# Shaping an antibody interface on a DUF1971 protein

The target was a bacterial DUF1971 domain-containing protein. Its binding site spanned strands, loops and a helical segment, mixing prolines and other hydrophobic side chains with charged residues and exposed backbone. The binder was an antibody Fv, with each chain numbered sequentially as shown.

Target sequence: MISPVLPGNVQKYAETPMFTETSVPKKLLGLDDNKPGVWGRIVVIQGQLDYIIPGSPEQRYRLSPEQYGIIRPTELHRVELVGNVRFKVEFLKKGKGAEA

Starting design: VH: QITLKESGPTLVKPTQTLTLTCSFSGFSLSTEGVGVGWIRQPPGKALEWLALIFWFDRSFHTTSLKTRLTISKDTSKNQVVLTMTNMDPVDTATYYCARLLWNPKEQRTYMDIWGQGTTVTVSS VL: ELVLTQPPSVSAAPGQKVTISCSGSSSKLAKLAVSWYQQLPGTAPKLLIYDNNKRPSGIPDRFSGSKSGTSATLGITGLQTGDEADYYCGTVDNDDFDAVFGGGTELTVL

The predicted pose of the binder on its target:
Amino acid sequence: MISPVLPGNVQKYAETPMFTETSVPKKLLGLDDNKPGVWGRIVVIQGQLDYIIPGSPEQRYRLSPEQYGIIRPTELHRVELVGNVRFKVEFLKKGKGAEA
Amino acid sequence: QITLKESGPTLVKPTQTLTLTCSFSGFSLSTEGVGVGWIRQPPGKALEWLALIFWFDRSFHTTSLKTRLTISKDTSKNQVVLTMTNMDPVDTATYYCARLLWNPKEQRTYMDIWGQGTTVTVSS
Amino acid sequence: ELVLTQPPSVSAAPGQKVTISCSGSSSKLAKLAVSWYQQLPGTAPKLLIYDNNKRPSGIPDRFSGSKSGTSATLGITGLQTGDEADYYCGTVDNDDFDAVFGGGTELTVL
């Protein structure tokens, strides 16, 4: 199990609304991926959810206020809620002047 | 004042790729709750939704055309681009872009401001 | 898959009232918000009613909307010849972001 980490040279440029188990659109929980160069950070404020990378075996990461999730560019993933939750997703990319 | 304007070719041959640009002013696609969508209307026919993209960089496509459609944005230029591959004469239509407003708490989404439309003819 | 069904045409004389129906094929519509769009001849659609019964700024109160169960209705009173247009109901399924429009209704003012 790898503990993913954001690159040091990315900056947030957008975020979703704060979602709950009743307000999050179902299609945002299903299989999806980010565009090349776009990172995601799943920030749980309250409760828990699972970040899932499909495969044999599938990789499953339990997220909580103490453990945010990292969505790598182009990584196919889905999300499962674990009861009541409040969370958002932040989107990050390389900032201006931060290129190597 | 909010405006949207579609631009791109008006004549395309079968099998070619159509690229349309929606240029807008009076709002930013970085604003929470805002999206831009594409809708088409074949001559004498009803409106058909194609795709949309939100401020948070997720996009959605009508299922029947999903493999043919790509939608992208350039927030700094106030532009949204639709690409549609493998054009066919049945795709002849007026293409509109429109601003969407979305409130996820109240589960409301609607298209409040529309562009004037651009007519695309697909013909040999 | 949700389908919205509208009558293909309606007509009435100037000054009269008309209603245009929009029927959903699925109980989903009971939980979704309906919008109405006016398309005057040769022009782009314009938002007329949103959230079932609300009017954007600049839309006169002779245009009204309602929804009951899986059916929505646009009402137009005091008909004017300038109201001749195609009228579309529409909705967005916020779980799937599928936008659906009705087939449209041609209003003639005789």

All structures and outcomes here were computed, not measured, with each mutation's effect inferred from a predicted interface. Each design was compared with the template, the best design up to that point. Antibody residues carry VH or VL; all others belong to the target.

## VH position 55 and the E15–P17 stretch

The first design combined VH W55→M with VL D95→W, and predicted binding was far weaker. In the template, VH W55 hydrogen-bonded to the E15 backbone and lay against T16 and P17, while VL D95 hydrogen-bonded to the backbones of K26 and K27. The variant could not be placed reliably, and either mutation might have been responsible.

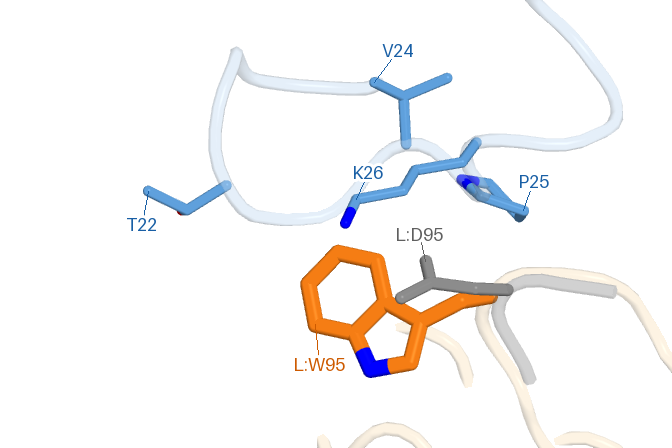
VL D95→W overlaid on the template's pose near target P25 and K26, with the old side chain gray, the new one orange and target residues blue. In every panel, a dashed line is a polar contact in that particular model; a bond that most other predictions lack is treated as absent in the text.

VH W55→L, made alone, was strongly disfavored by the calculation. No dependable binding geometry emerged. Leucine is hydrophobic but lacks tryptophan's broad ring and side-chain NH, suggesting that greasiness was not enough here.

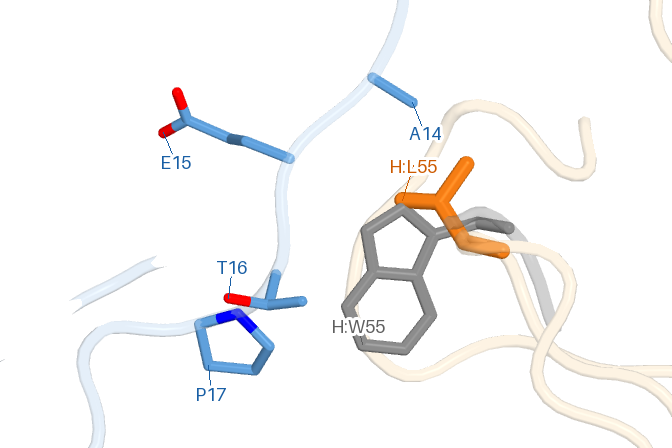
VH W55→L overlaid on the template's pose beside target E15, T16 and P17.

Pairing VH W55→V with VH F56→I gave a much poorer predicted binder. VH F56 had rested against T16, L28 and F91. Replacing neighboring rings with smaller, branched side chains probably removed contact surface, though the new arrangement was uncertain.

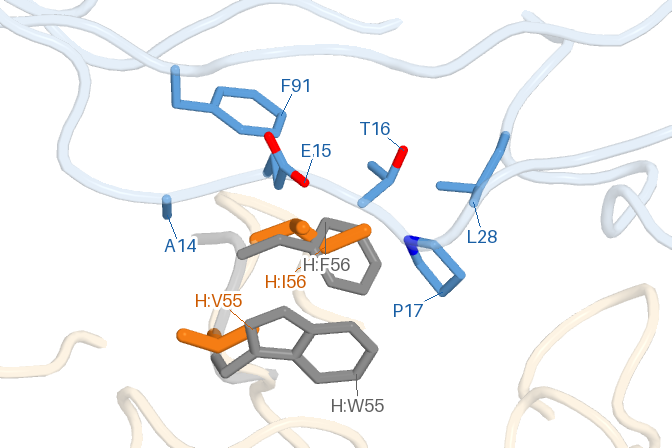
VH W55→V and VH F56→I overlaid on the template's pose near target T16, P17, L28 and F91.

With VH W55→S, the modelled interaction got much weaker. The antibody had no convincing placement. Serine can form hydrogen bonds, but was presumably too small to cover T16 and P17.

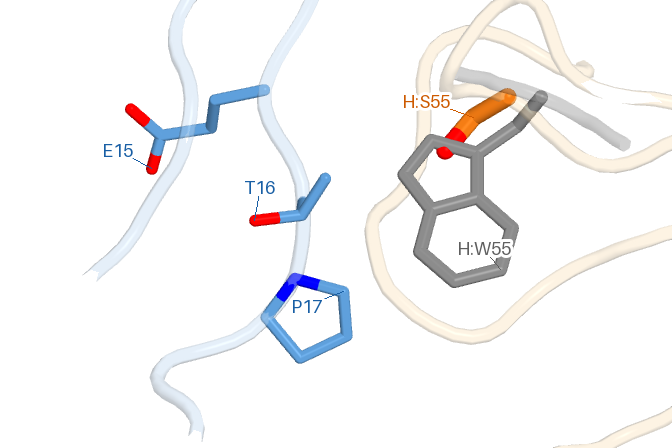
VH W55→S beside target E15, T16 and P17.

The design carrying VH W55→F was predicted to bind more weakly. Phenylalanine still touched P17, and VH P104 gained contact with F19, but the T16 contact and the E15 hydrogen bond were gone. The milder loss suggested that an aromatic ring did part of tryptophan's job.

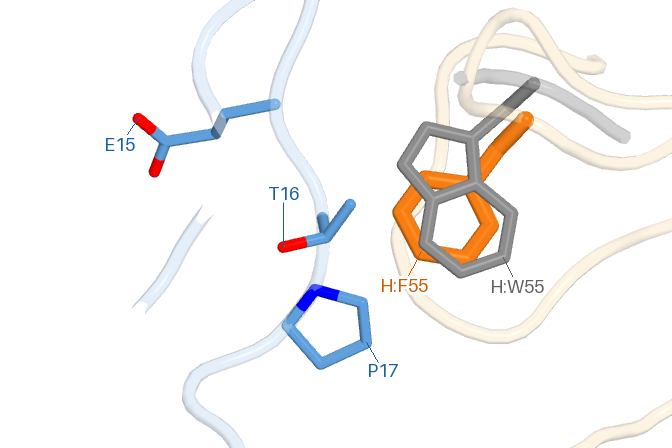
VH W55→F beside target E15, T16 and P17.

## Across CDR-H2 and the CDR3 loops

Predicted binding was weaker with VH D57→G and VH F60→Y. VH D57 had offered a hydrogen bond and packing to Y13 and a salt bridge to K35; glycine made only a backbone hydrogen bond to K35. The tyrosine kept phenylalanine's contact with K27 but not L28. Elsewhere, VH R58 left F91, and VH Q107 gained a hydrogen bond to the T22 backbone, apparently too little to compensate.

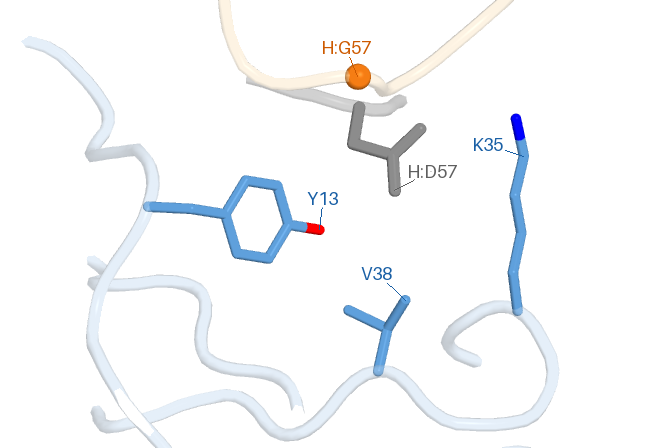
VH D57→G near target Y13, K35 and V38.

VH W102→F together with VL A99→T was heavily disfavored by the calculation. VH W102 had nestled against F19 and P25, whereas VL A99 had no lasting target contact. A smaller ring might cover that hydrophobic patch less well, but there was no trustworthy pose, and this design could not separate the mutations.

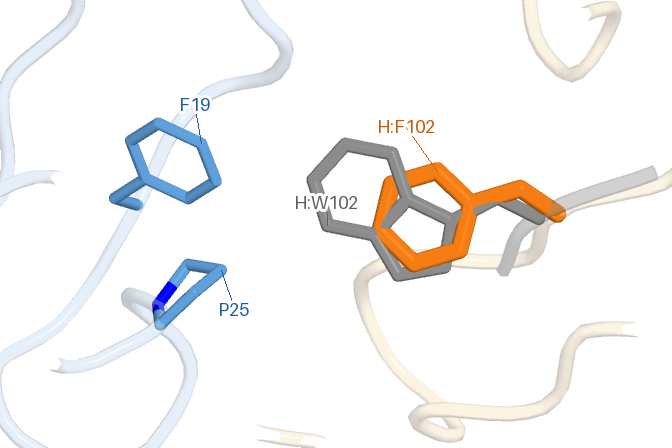
VH W102→F overlaid on the template's pose beside target F19 and P25.

Combining VH F60→L and VH P104→G made the modelled interaction far weaker. The phenylalanine had touched K27 and L28, and the proline had met P17. Reduced packing or a floppier loop could have contributed, although the variant's placement was unresolved.

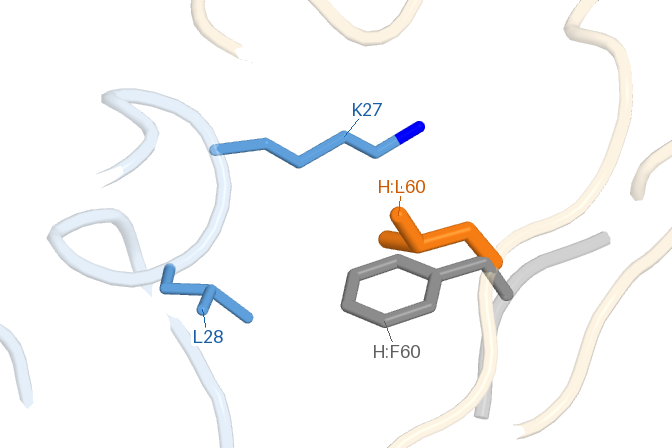
VH F60→L beside target K27 and L28.

VH W55→S returned alongside VL D96→T, yielding a far poorer predicted binder. The backbone of VL D96 had hydrogen-bonded to K27, and the new contacts could not be read reliably. Since the serine alone had caused a large loss, little could be learned about the threonine.

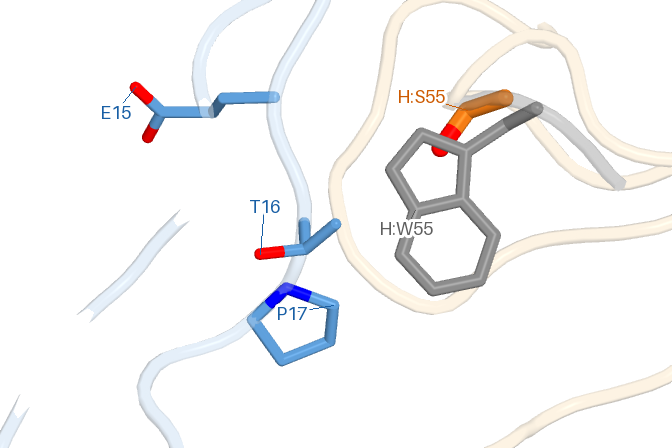
VH W55→S near target E15, T16 and P17.

A design with VL D95→W and VL F97→W was predicted to bind much more weakly. The original residues had met K26 and K27, and P25, respectively. Bulky indoles may have crowded this close approach to the target backbone, but no clear pose was available to confirm it. The starting design remained the template.

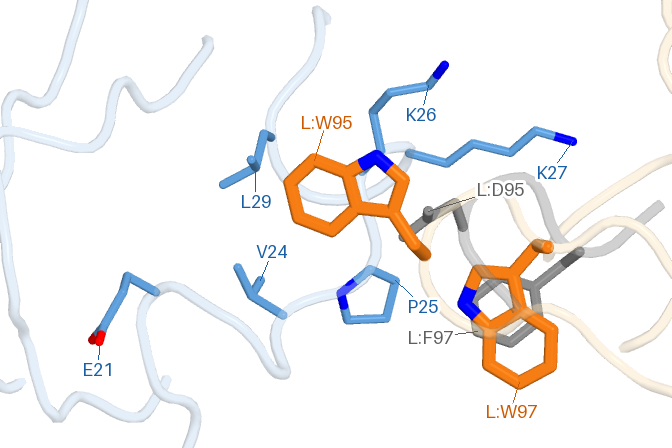
VL D95→W and VL F97→W near target P25, K26 and K27.

## The VH loops around P17 and F19

VH F54→L with VH K105→E was favored by the calculation. Neither original residue had steadily contacted the target, nor did the leucine. The glutamate, however, formed a salt bridge with R86, and neighboring VH P104 gained contact with F19. Reversing a positive charge near an arginine was a plausible benefit, though it was not isolated. Both mutations entered the template.

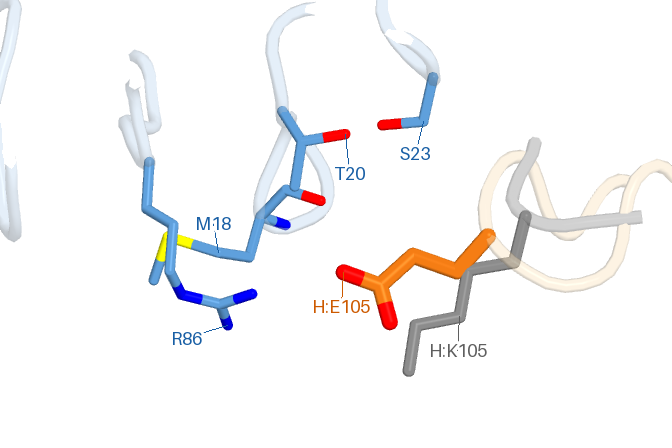
VH K105→E near target M18, T20, S23 and R86.

With VH F56→W and VH P104→A, the modelled interaction got stronger. In this template VH F56 touched T16 and F91; the larger tryptophan also reached P17 and L28, while alanine preserved proline's contacts with P17 and F19. Fuller hydrophobic coverage may have outweighed losing the VH E105 salt bridge to R86 and the VH R58 hydrogen bond to N34. The pair was carried forward.

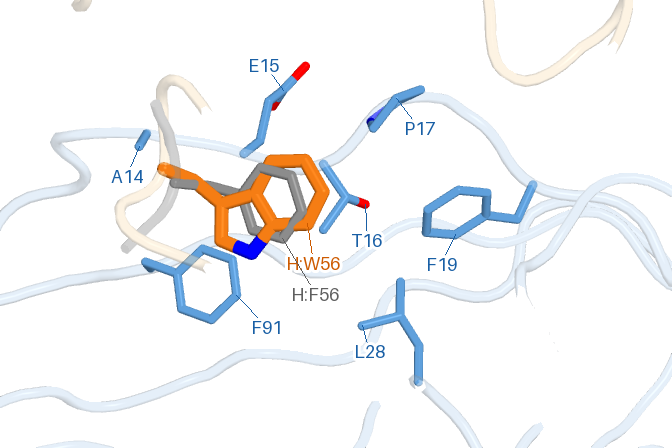
VH F56→W among target T16, P17, L28 and F91.

## CDR-L3 and the K26–K27 segment

VL D95→E plus VL D96→Y produced a poorer predicted binder. Glutamate retained the backbone hydrogen bonds with K26 and K27 and added a bond to the K26 backbone. Tyrosine lay against both lysines, where aspartate had only grazed K27, and VH D57 regained its salt bridge with K35. These contacts did not explain the decline.

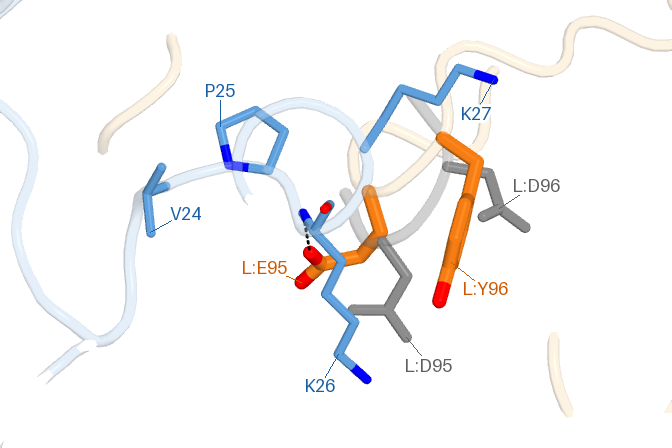
VL D95→E and VL D96→Y beside target P25, K26 and K27.

After VH D57→E and VL D95→G, predicted binding was much weaker. The longer glutamate turned a glancing contact with Y13 into packing and a hydrogen bond. Glycine kept a backbone hydrogen bond with K26 but lost the packing there and the bond with K27. VL D96 and VL F97 gained contacts with K27 and L28, respectively, yet VH W55 lost T16 and VH A104 lost P17, suggesting an unhelpful shift across the interface.

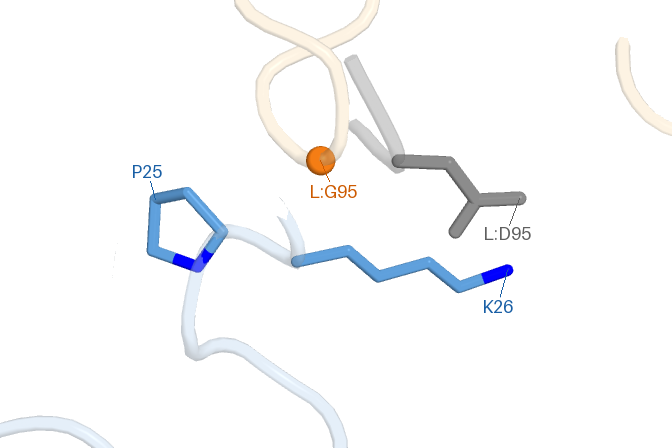
VL D95→G beside target P25 and K26.

VL A99→T on its own gave a design predicted to bind more tightly, which became the template. Neither alanine nor threonine consistently touched the target, so the effect was probably indirect, perhaps through loop shape. VL D95 gained a hydrogen bond to the K26 backbone, VL D96 settled against K27, and VH E32 met P17. This pointed to VH W102→F as the likelier problem in the earlier pairing, although the template had since changed.

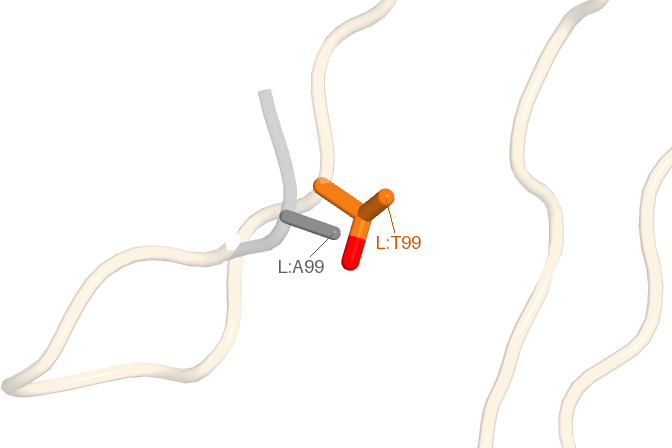
VL A99→T, with no target residue close enough to be drawn.

## CDR-H2 and the surface around L28 and F91

The calculation strongly disfavored VH R58→F combined with VL D96→Q. Phenylalanine kept arginine's contact with L28 and added F91, but could not replace the salt bridge to D32. Glutamine only brushed K27. VH W56 also traded L28 for E15, and VH A104 lost P17 and F19, so the missing charge pair was just one possible cause.

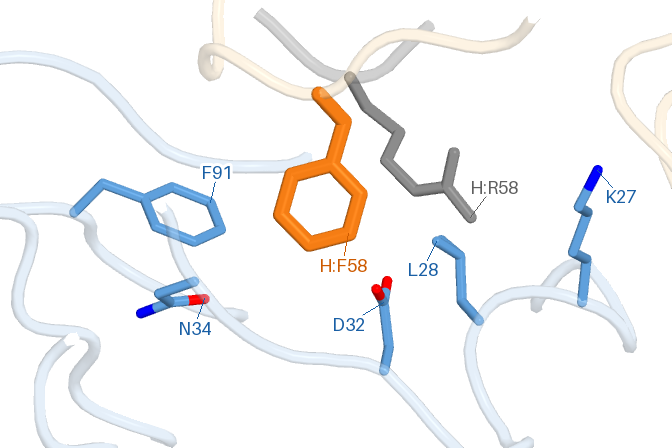
VH R58→F near target L28, D32 and F91.

With VH W55→H and VH W56→Y, the modelled interaction became far weaker. The tryptophans had together bonded to the E15 backbone and covered T16, P17, L28 and F91; their replacements could not be positioned with confidence. Both new rings can donate hydrogen bonds, suggesting that size and shape also mattered at one or both positions. Neither mutation was kept.

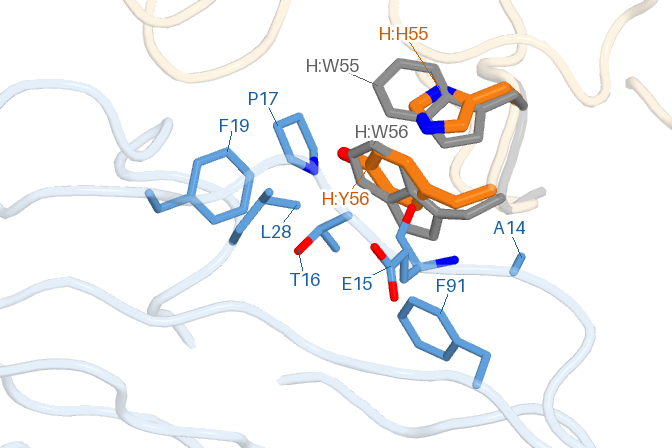
VH W55→H and VH W56→Y overlaid on the template's pose near target E15, T16, P17, L28 and F91.

## The whole interface

The best design carried VH F54→L, VH F56→W, VH P104→A, VH K105→E and VL A99→T. It was a far better predicted binder than the start, with a confidently modelled interface.

Final design: VH: QITLKESGPTLVKPTQTLTLTCSFSGFSLSTEGVGVGWIRQPPGKALEWLALILWWDRSFHTTSLKTRLTISKDTSKNQVVLTMTNMDPVDTATYYCARLLWNAEEQRTYMDIWGQGTTVTVSS VL: ELVLTQPPSVSAAPGQKVTISCSGSSSKLAKLAVSWYQQLPGTAPKLLIYDNNKRPSGIPDRFSGSKSGTSATLGITGLQTGDEADYYCGTVDNDDFDTVFGGGTELTVL

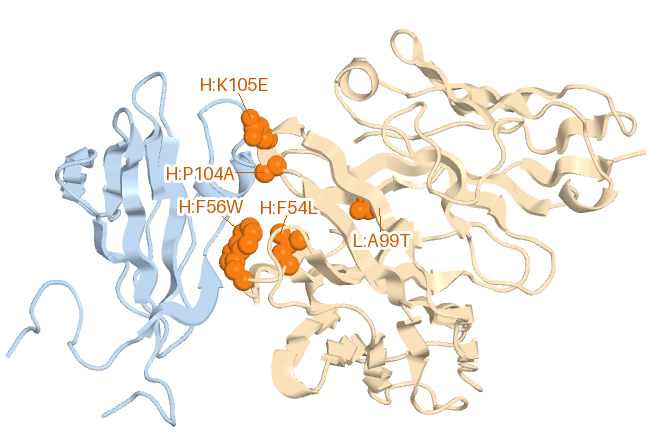
The final complex, with the target pale blue, the binder pale orange and side chains that differ from the start as orange spheres.

The predictions favored large aromatic side chains over this target's hydrophobic surface. The evidence was clearest for VH W55, which combined packing on T16 and P17 with a hydrogen bond to the E15 backbone. Paired mutations gave less direct support to VH W56 against L28 and F91, VH W102 against F19 and P25, VH F60 against K27, and VL F97 against P25. A small alanine sufficed at VH 104.

Around those rings, the favored designs kept positive VH R58 opposite D32, and VL D95 and VL D96 along K26 and K27. Threonine at VL 99 helped without steady contact, while VH L54 and VH E105 were supported only as a pair. The predictions argued against shrinking the tryptophans and, more tentatively, against removing the charge at VH 58 or placing glycine or a bulky ring at VL 95.